# Changing a minibinder against a small secreted protein from Helotiales

A tyrosine on one strand of the target, a small secreted protein from Helotiales, offered both a ring to lean on and a hydroxyl for hydrogen bonding. Hydrophobic strand residues and glycine-rich loops completed the site, where a 69-residue minibinder sat.

Target sequence: MYSQHLLSVAVLTANLVSASSNPTYFNLTAISAVNNASLFQCWQLTTPITSSAQNGLSGSMVQQLGALNGNATYGYLPANFPGANHPAPGNQYVVILSGKMIVTVPNTTERAIFTGGANSVIIAADTADKSIIGHVTGTLNEPVAALQIPFLNGQIPPYKVLYNGACESRELNFC

Starting binder: MEAGDKLALNLQSTYKDENGEEVTTTIQLYKRGDEIRLSTEQTQPDKEPIIFFDLPLPKEHFKYSNIEF

Modelled complex:
């Protein structure tokens, strides 16, 4: 099927080969909630990526992250951390600084791995008022370092849902 | 951050407070000599910055990082 011959859907190979890092919008996986249960969704933030004019950083790509509560938390999960069910403590960014964070959703087969690079910025929005059981965060044989950065007043930045499930590689723009 | 520091990660957010004044929150991961440091600060035009924290982090926490220092 992936023999590099003409596929019936040219989209498949071209999209993979052209994994360009130059999109207009930033996509990320969110841990959201529907009907009192957590689920992964792939979100597109609707505030566009721009070029910086800042002295010393001109021409770099910039994503505005929305209004933030300045009191972030730095977290370290040891290797082989099993985790337990919990909802998000608030609507927040989670930024993976090191390691592979494993997230699962109880009573489902939903599982996602978040690492540095293109899959390092996610949103957790399955707060206790929206998800009865929440999700599980753990590690494998590597520890994880991450930031948790609450949104100011819990206000999630503007987004649209691209699909249910964690973002696939082709949606992830930043390495 | 100071001159000579090497920026590894820069997260910025700008919003307007209840008085309509622009507020920028900056979260940075950076290298100073051999230290990996994390800072969070708030800035506003014509005011002194508020530094929430600026701390060294253990280098061993970044053993499996894709972030360049």
């Amino acid at each position: 099927m992936y023999s590099q011959h003409l596929l019936s859907v040219a989209v498949l190979t071209a999209n993979l080969v052209s994994a360009s890092s130059n999109p207009t919008y930033f996509n990320l996986t969110a841990i959201s909630a529907v009907n009192n249960a957590s689920l992964f969704q792939c979100w597109q933030l609707t505030t566009p990526i721009t070029s910086s004019a800042q002295n010393g950083l001109s021409g770099s790509m910039v994503q505005q992250l929305g209004a933030l509560n300045g009191n972030a938390t730095y977290g370290y999960l040891p290797a082989n951390f099993p985790g337990a069910n919990h909802p998000a403590p608030g609507n927040q960014y989670v930024v993976i600084l090191s390691g592979k964070m494993i997230v699962t959703v109880p009573n489902t087969t939903e599982r996602a791995i978040f690492t540095g690079g293109a899959n390092s910025v996610i949103i957790a929005a399955d707060t206790a008022d929206k998800s009865i059981i929440g999700h599980v965060t753990g590690t494998l044989n590597e520890p994880v370092a991450a930031l948790q950065i609450p949104f100011l007043n819990g206000q999630i930045p503007p987004y649209k849902v691209l699909y249910n499930g964690a973002c696939e590689s082709r949606e992830l723009n930043f390495c | 951050m100071e001159a000579g520091d090497k920026l590894a990660l820069n997260l910025q957010s700008t919003y307007k407070d209840e008085n309509g004044e622009e507020v920028t929150t900056t979260i940075q991961l950076y290298k100073r000599g051999d230290e990996i440091r994390l800072s969070t600060e708030q800035t506003q035009p014509d005011k002194e910055p508020i530094i929430f924290f600026d701390l060294p982090l253990p280098k061993e926490h970044f053993k499996y990082s894709n972030i360049e220092f």

Every structure and binding outcome here was predicted, not measured. Each candidate was made by changing the best design so far.

## Asparagine 10 to methionine, aspartate 46 to glycine

Neither binder residue had steady target contact. With both changes, the complex was predicted to form more readily, and both were kept. Met10 grazed target Gln54 and Leu57, Gly46 stayed clear, and binder Thr25 gained contact with target Leu68. Neither change could be credited alone.

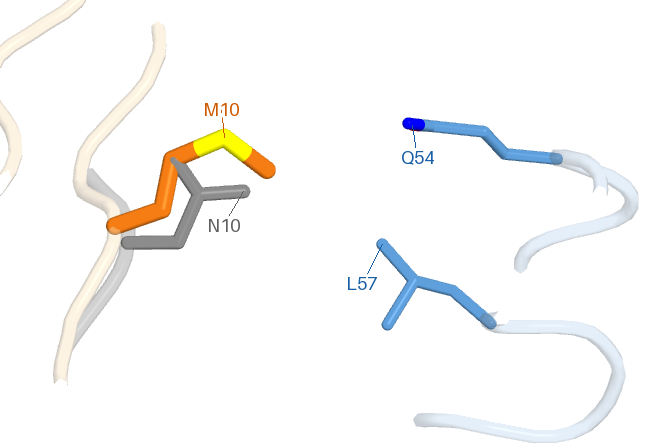
Asparagine 10 (gray) to methionine (orange), with target Gln54 and Leu57 (blue). Throughout, dashed lines are the polar contacts of just the one model drawn; the text goes by what most predictions agree on, which may be fewer bonds.

## Serine 13 to leucine, tyrosine 64 to leucine

Ser13 hydrogen-bonded to the target's Gly66 backbone and touched Leu68. Tyr64 lay against target Glu142 and Pro143, its backbone bonding to Ser98 and Gly99. The pair was predicted to be highly detrimental to binding and was dropped. No reliable pose emerged, and either change could have been responsible.

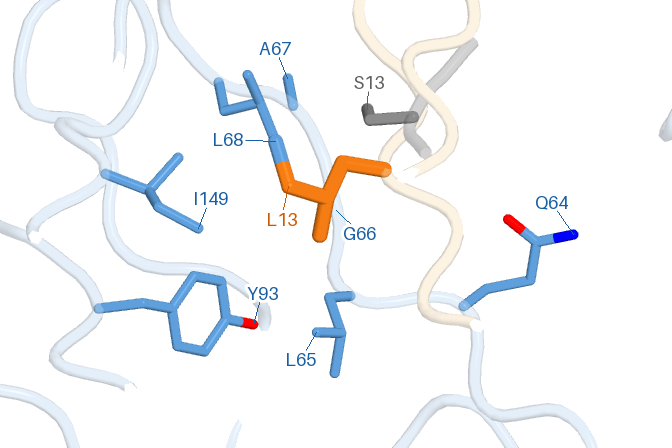
Serine 13 to leucine, with target Gln64 through Leu68.

## Glutamate 2 to lysine, leucine 9 to lysine

Glu2 had no steady partner, and Leu9 brushed target Leu97. Grafting on both lysines improved the modelled grip, so both stayed. Lys9 skimmed target Val95, Leu97 and Ser120, while Lys2 remained free. Binder Ser13 gained hydrogen bonds to target Gln64 and the Leu65 backbone, suggesting an indirect benefit.

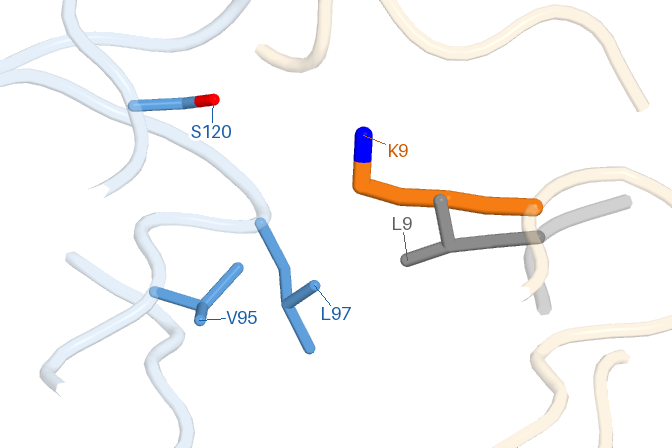
Leucine 9 to lysine, with target Val95, Leu97 and Ser120.

## Lysine 9 to leucine, tyrosine 64 to asparagine

Lys9 made only those light contacts, whereas Tyr64 rested on target Glu142 and Pro143. The computed complex seemed far more loosely bound, and the candidate was discarded. It had no dependable pose, perhaps through losing the ring, though the reversal at position 9 could have contributed.

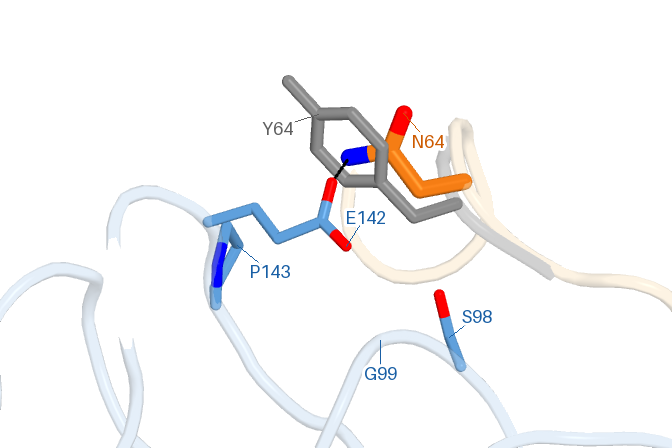
Tyrosine 64 to asparagine, with target Ser98, Gly99, Glu142 and Pro143.

## Phenylalanine 52 to tyrosine

Phe52 lay against target Gly70 and Asn71. The predicted complex was about as tight as with the best design so far, so phenylalanine stayed. Tyrosine kept the same partners, and binder Phe62 reached target Tyr74. The hydroxyl apparently added little.

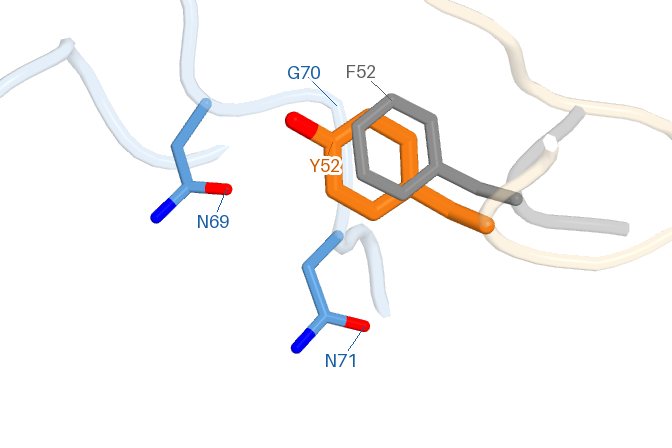
Phenylalanine 52 to tyrosine, with target Asn69, Gly70 and Asn71.

## Methionine 10 to phenylalanine

Met10 grazed target Leu57. Under this change, predicted affinity moved downward, and methionine was retained. Phe10 found no steady contact, possibly because a rigid ring could not follow the flexible chain's path.

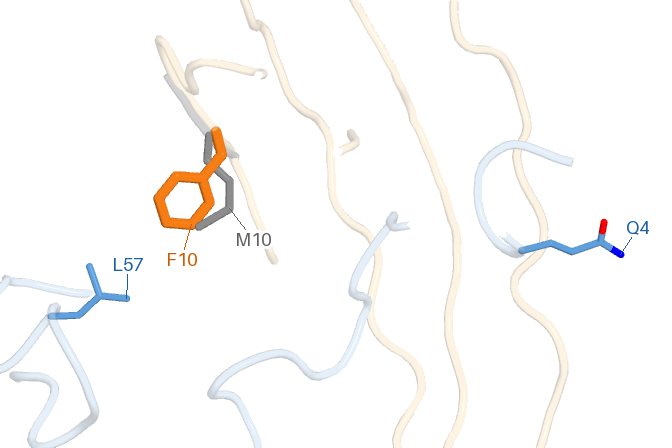
Methionine 10 to phenylalanine, with target Gln4 and Leu57.

## Tyrosine 64 to aspartate

Tyr64 bridged two target loops, at Ser98 and Gly99 and at Glu142 and Pro143. With aspartate, the complex was expected to form far less readily, and tyrosine stayed. No trustworthy pose remained. Aspartate might repel Glu142, but lost ring packing would also fit the leucine and asparagine candidates.

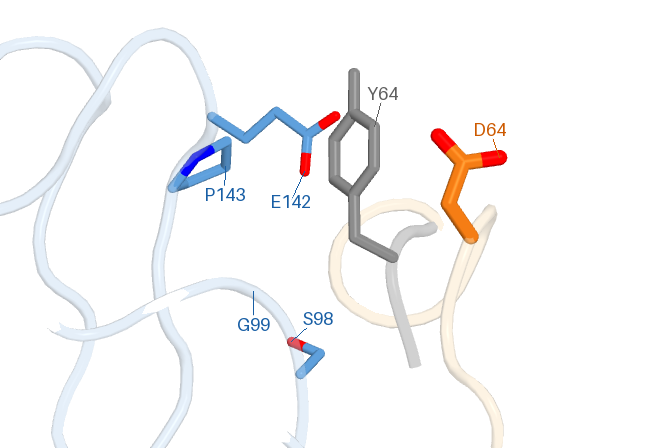
Tyrosine 64 to aspartate, with target Ser98, Gly99, Glu142 and Pro143.

## Threonine 40 to glutamine, proline 49 to tyrosine

Thr40 touched target Gly70, and Pro49 had no steady partner. The pair was predicted to be detrimental and was set aside. Gln40 hydrogen-bonded to the target backbone at Asn69 and Ala72, while Tyr49 stayed free. However, binder Ser13 lost its bonds to target Gln64 and Leu65, and binder Thr25 left target Leu68, perhaps outweighing the gains.

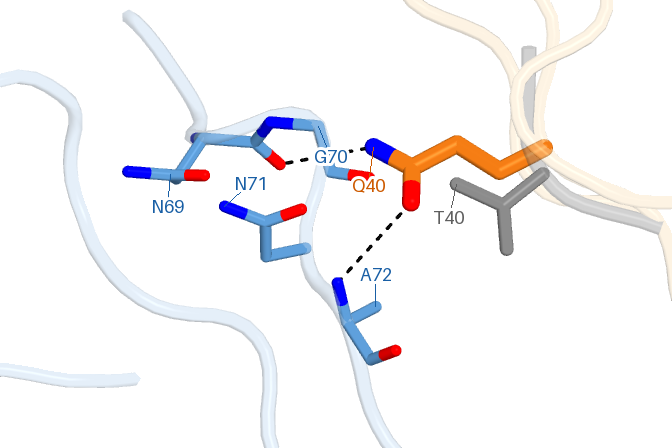
Threonine 40 to glutamine, with target Asn69 through Ala72.

## Threonine 40 to serine

Thr40 sat against target Gly70 without a hydrogen bond. Grafting in serine greatly improved the predicted grip, and it was carried forward. Ser40 bonded to the Gly70 backbone, probably because shedding a methyl group let the hydroxyl approach. Binder Phe62 also met target Tyr74, while binder Leu11 left target Leu65.

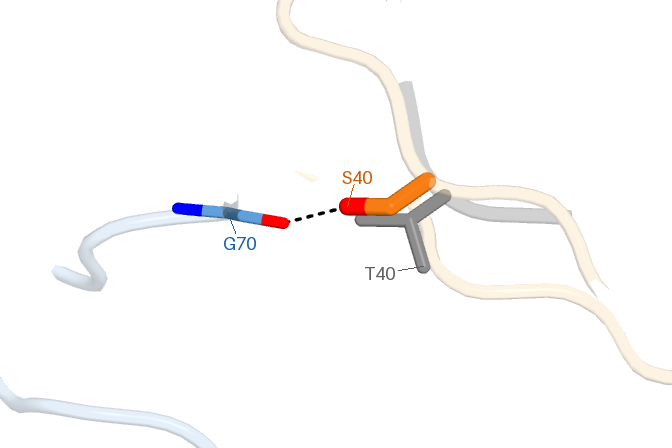
Threonine 40 to serine, with target Gly70.

## Serine 13 to tyrosine

Ser13 hydrogen-bonded to target Gln64 and the Leu65 and Gly66 backbones. The modelled complex was likely far looser than with the best design so far, so serine stayed. No convincing pose was found, suggesting that a bulky ring could not fit against this loop.

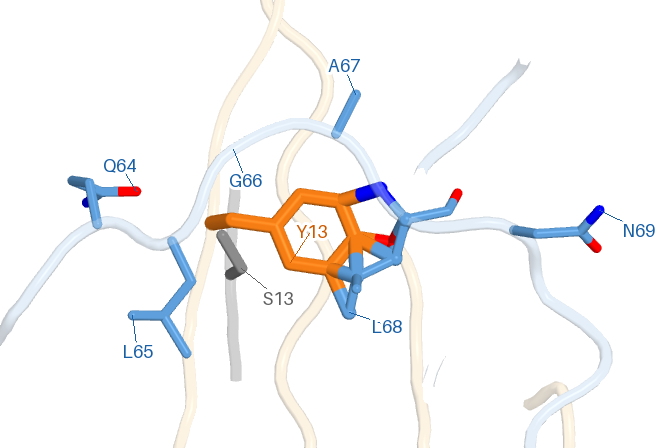
Serine 13 to tyrosine, with target Gln64 through Asn69.

## Leucine 7 to isoleucine, serine 13 to tyrosine

Leu7 lacked steady contact, while Ser13 held the target loop around Gly66. Computed affinity moved sharply downward, and neither change was kept. The pose was again uncertain, and Tyr13 alone had been enough for such a fall.

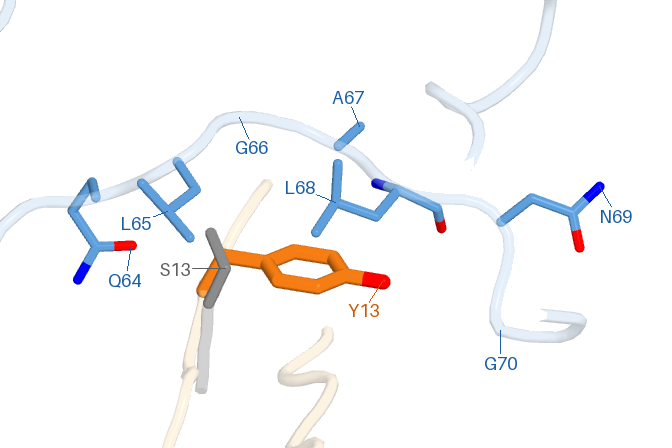
Serine 13 to tyrosine, with target Gln64 through Gly70.

## Phenylalanine 52 to glutamine

Phe52 covered target Gly70 and Asn71. With glutamine, the complex was predicted to form much less readily, and phenylalanine remained. The candidate could not be placed reliably. Since tyrosine had been tolerated, this loop probably favored a flat aromatic face.

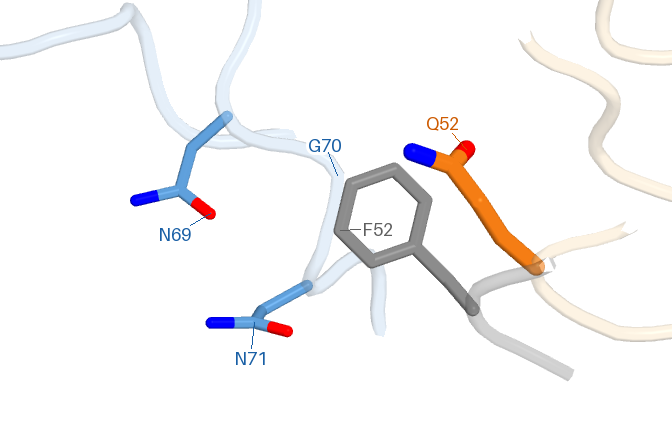
Phenylalanine 52 to glutamine, with target Asn69, Gly70 and Asn71.

## Leucine 57 to methionine

Binder Leu57 leaned on target Tyr74. Methionine was predicted to harm binding and was not adopted. It still touched Tyr74, so the contacts did not explain the loss.

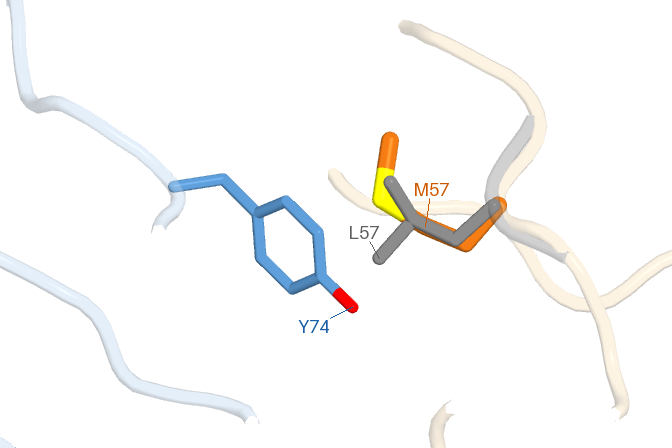
Leucine 57 to methionine, with target Tyr74.

## Histidine 61 to tyrosine

His61 nestled against target Tyr74 and Tyr76, hydrogen-bonding to Tyr74 and, through its own backbone, to Ser98. Grafting in tyrosine greatly loosened the modelled grip, so histidine stayed. No firm pose resulted; the larger ring may have crowded the site or broken the Tyr74 bond.

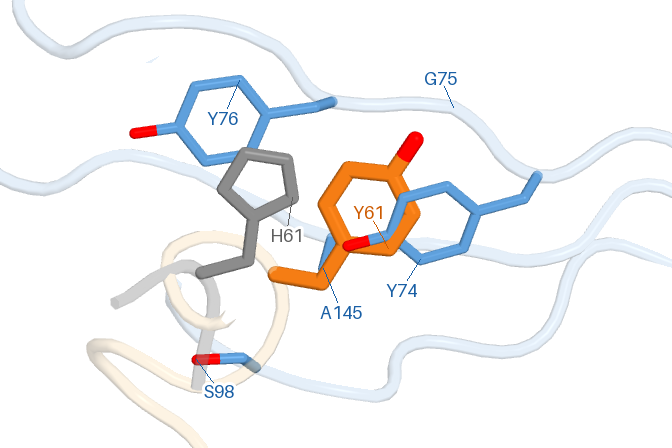
Histidine 61 to tyrosine, laid onto the earlier design's pose, with target Tyr74, Tyr76 and Ser98.

## Lysine 2 to glutamine, threonine 14 to isoleucine

Lys2 had no steady partner, and Thr14's backbone bonded to target Gln64. The predicted complex seemed more loosely bound, and both changes were dropped. Gln2 stayed free, Ile14 merely brushed Gln64, and binder Ser13 lost hold of target Leu65. A disturbance around position 14 was plausible, though neither change was tested alone.

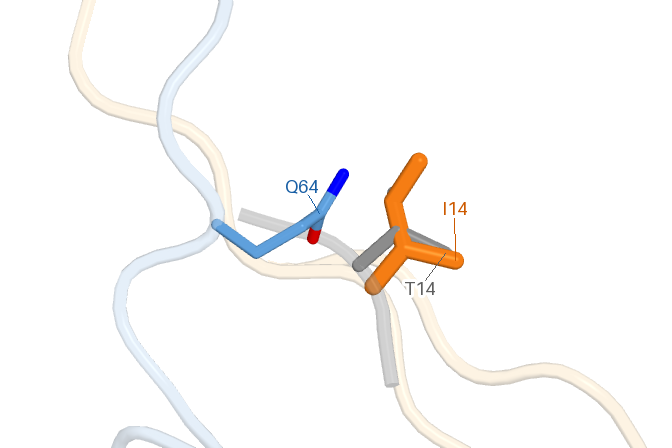
Threonine 14 to isoleucine, with target Gln64.

## What this target wants from a binder

The best design overall came from threonine 40 to serine and also carried Lys2, Lys9, Met10 and Gly46. It was predicted to bind far better than the start, with a confidently modelled interface.

Final binder: MKAGDKLAKMLQSTYKDENGEEVTTTIQLYKRGDEIRLSSEQTQPGKEPIIFFDLPLPKEHFKYSNIEF

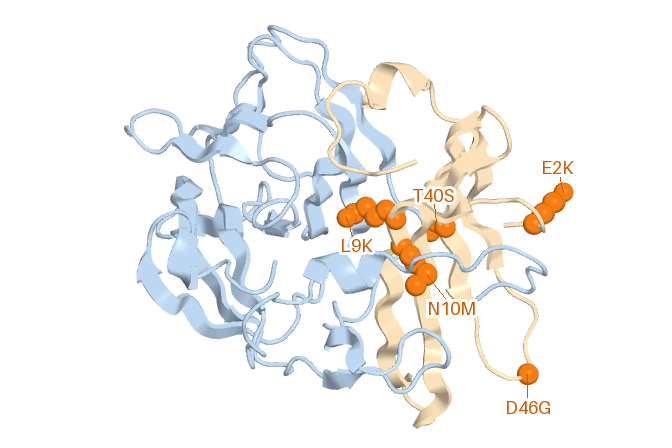
The final complex, with the target pale blue, the binder pale orange and side chains differing from the start as orange spheres.

The predictions favored small hydroxyl side chains facing the target's loop backbone: binder Ser13 at Leu65 and Gly66, and binder Ser40 at Gly70. They favored aromatic rings at binder position 52, over target Gly70 and Asn71, and at position 64, against target Glu142 and Pro143. Around target Tyr74, they preferred binder His61 and Leu57 to the alternatives tried.

They argued most strongly against bulk at position 13, tyrosine at 61, and losing the ring at 52 or 64. Extra hydrogen bonds did not guarantee tighter predicted binding when existing ones were lost elsewhere.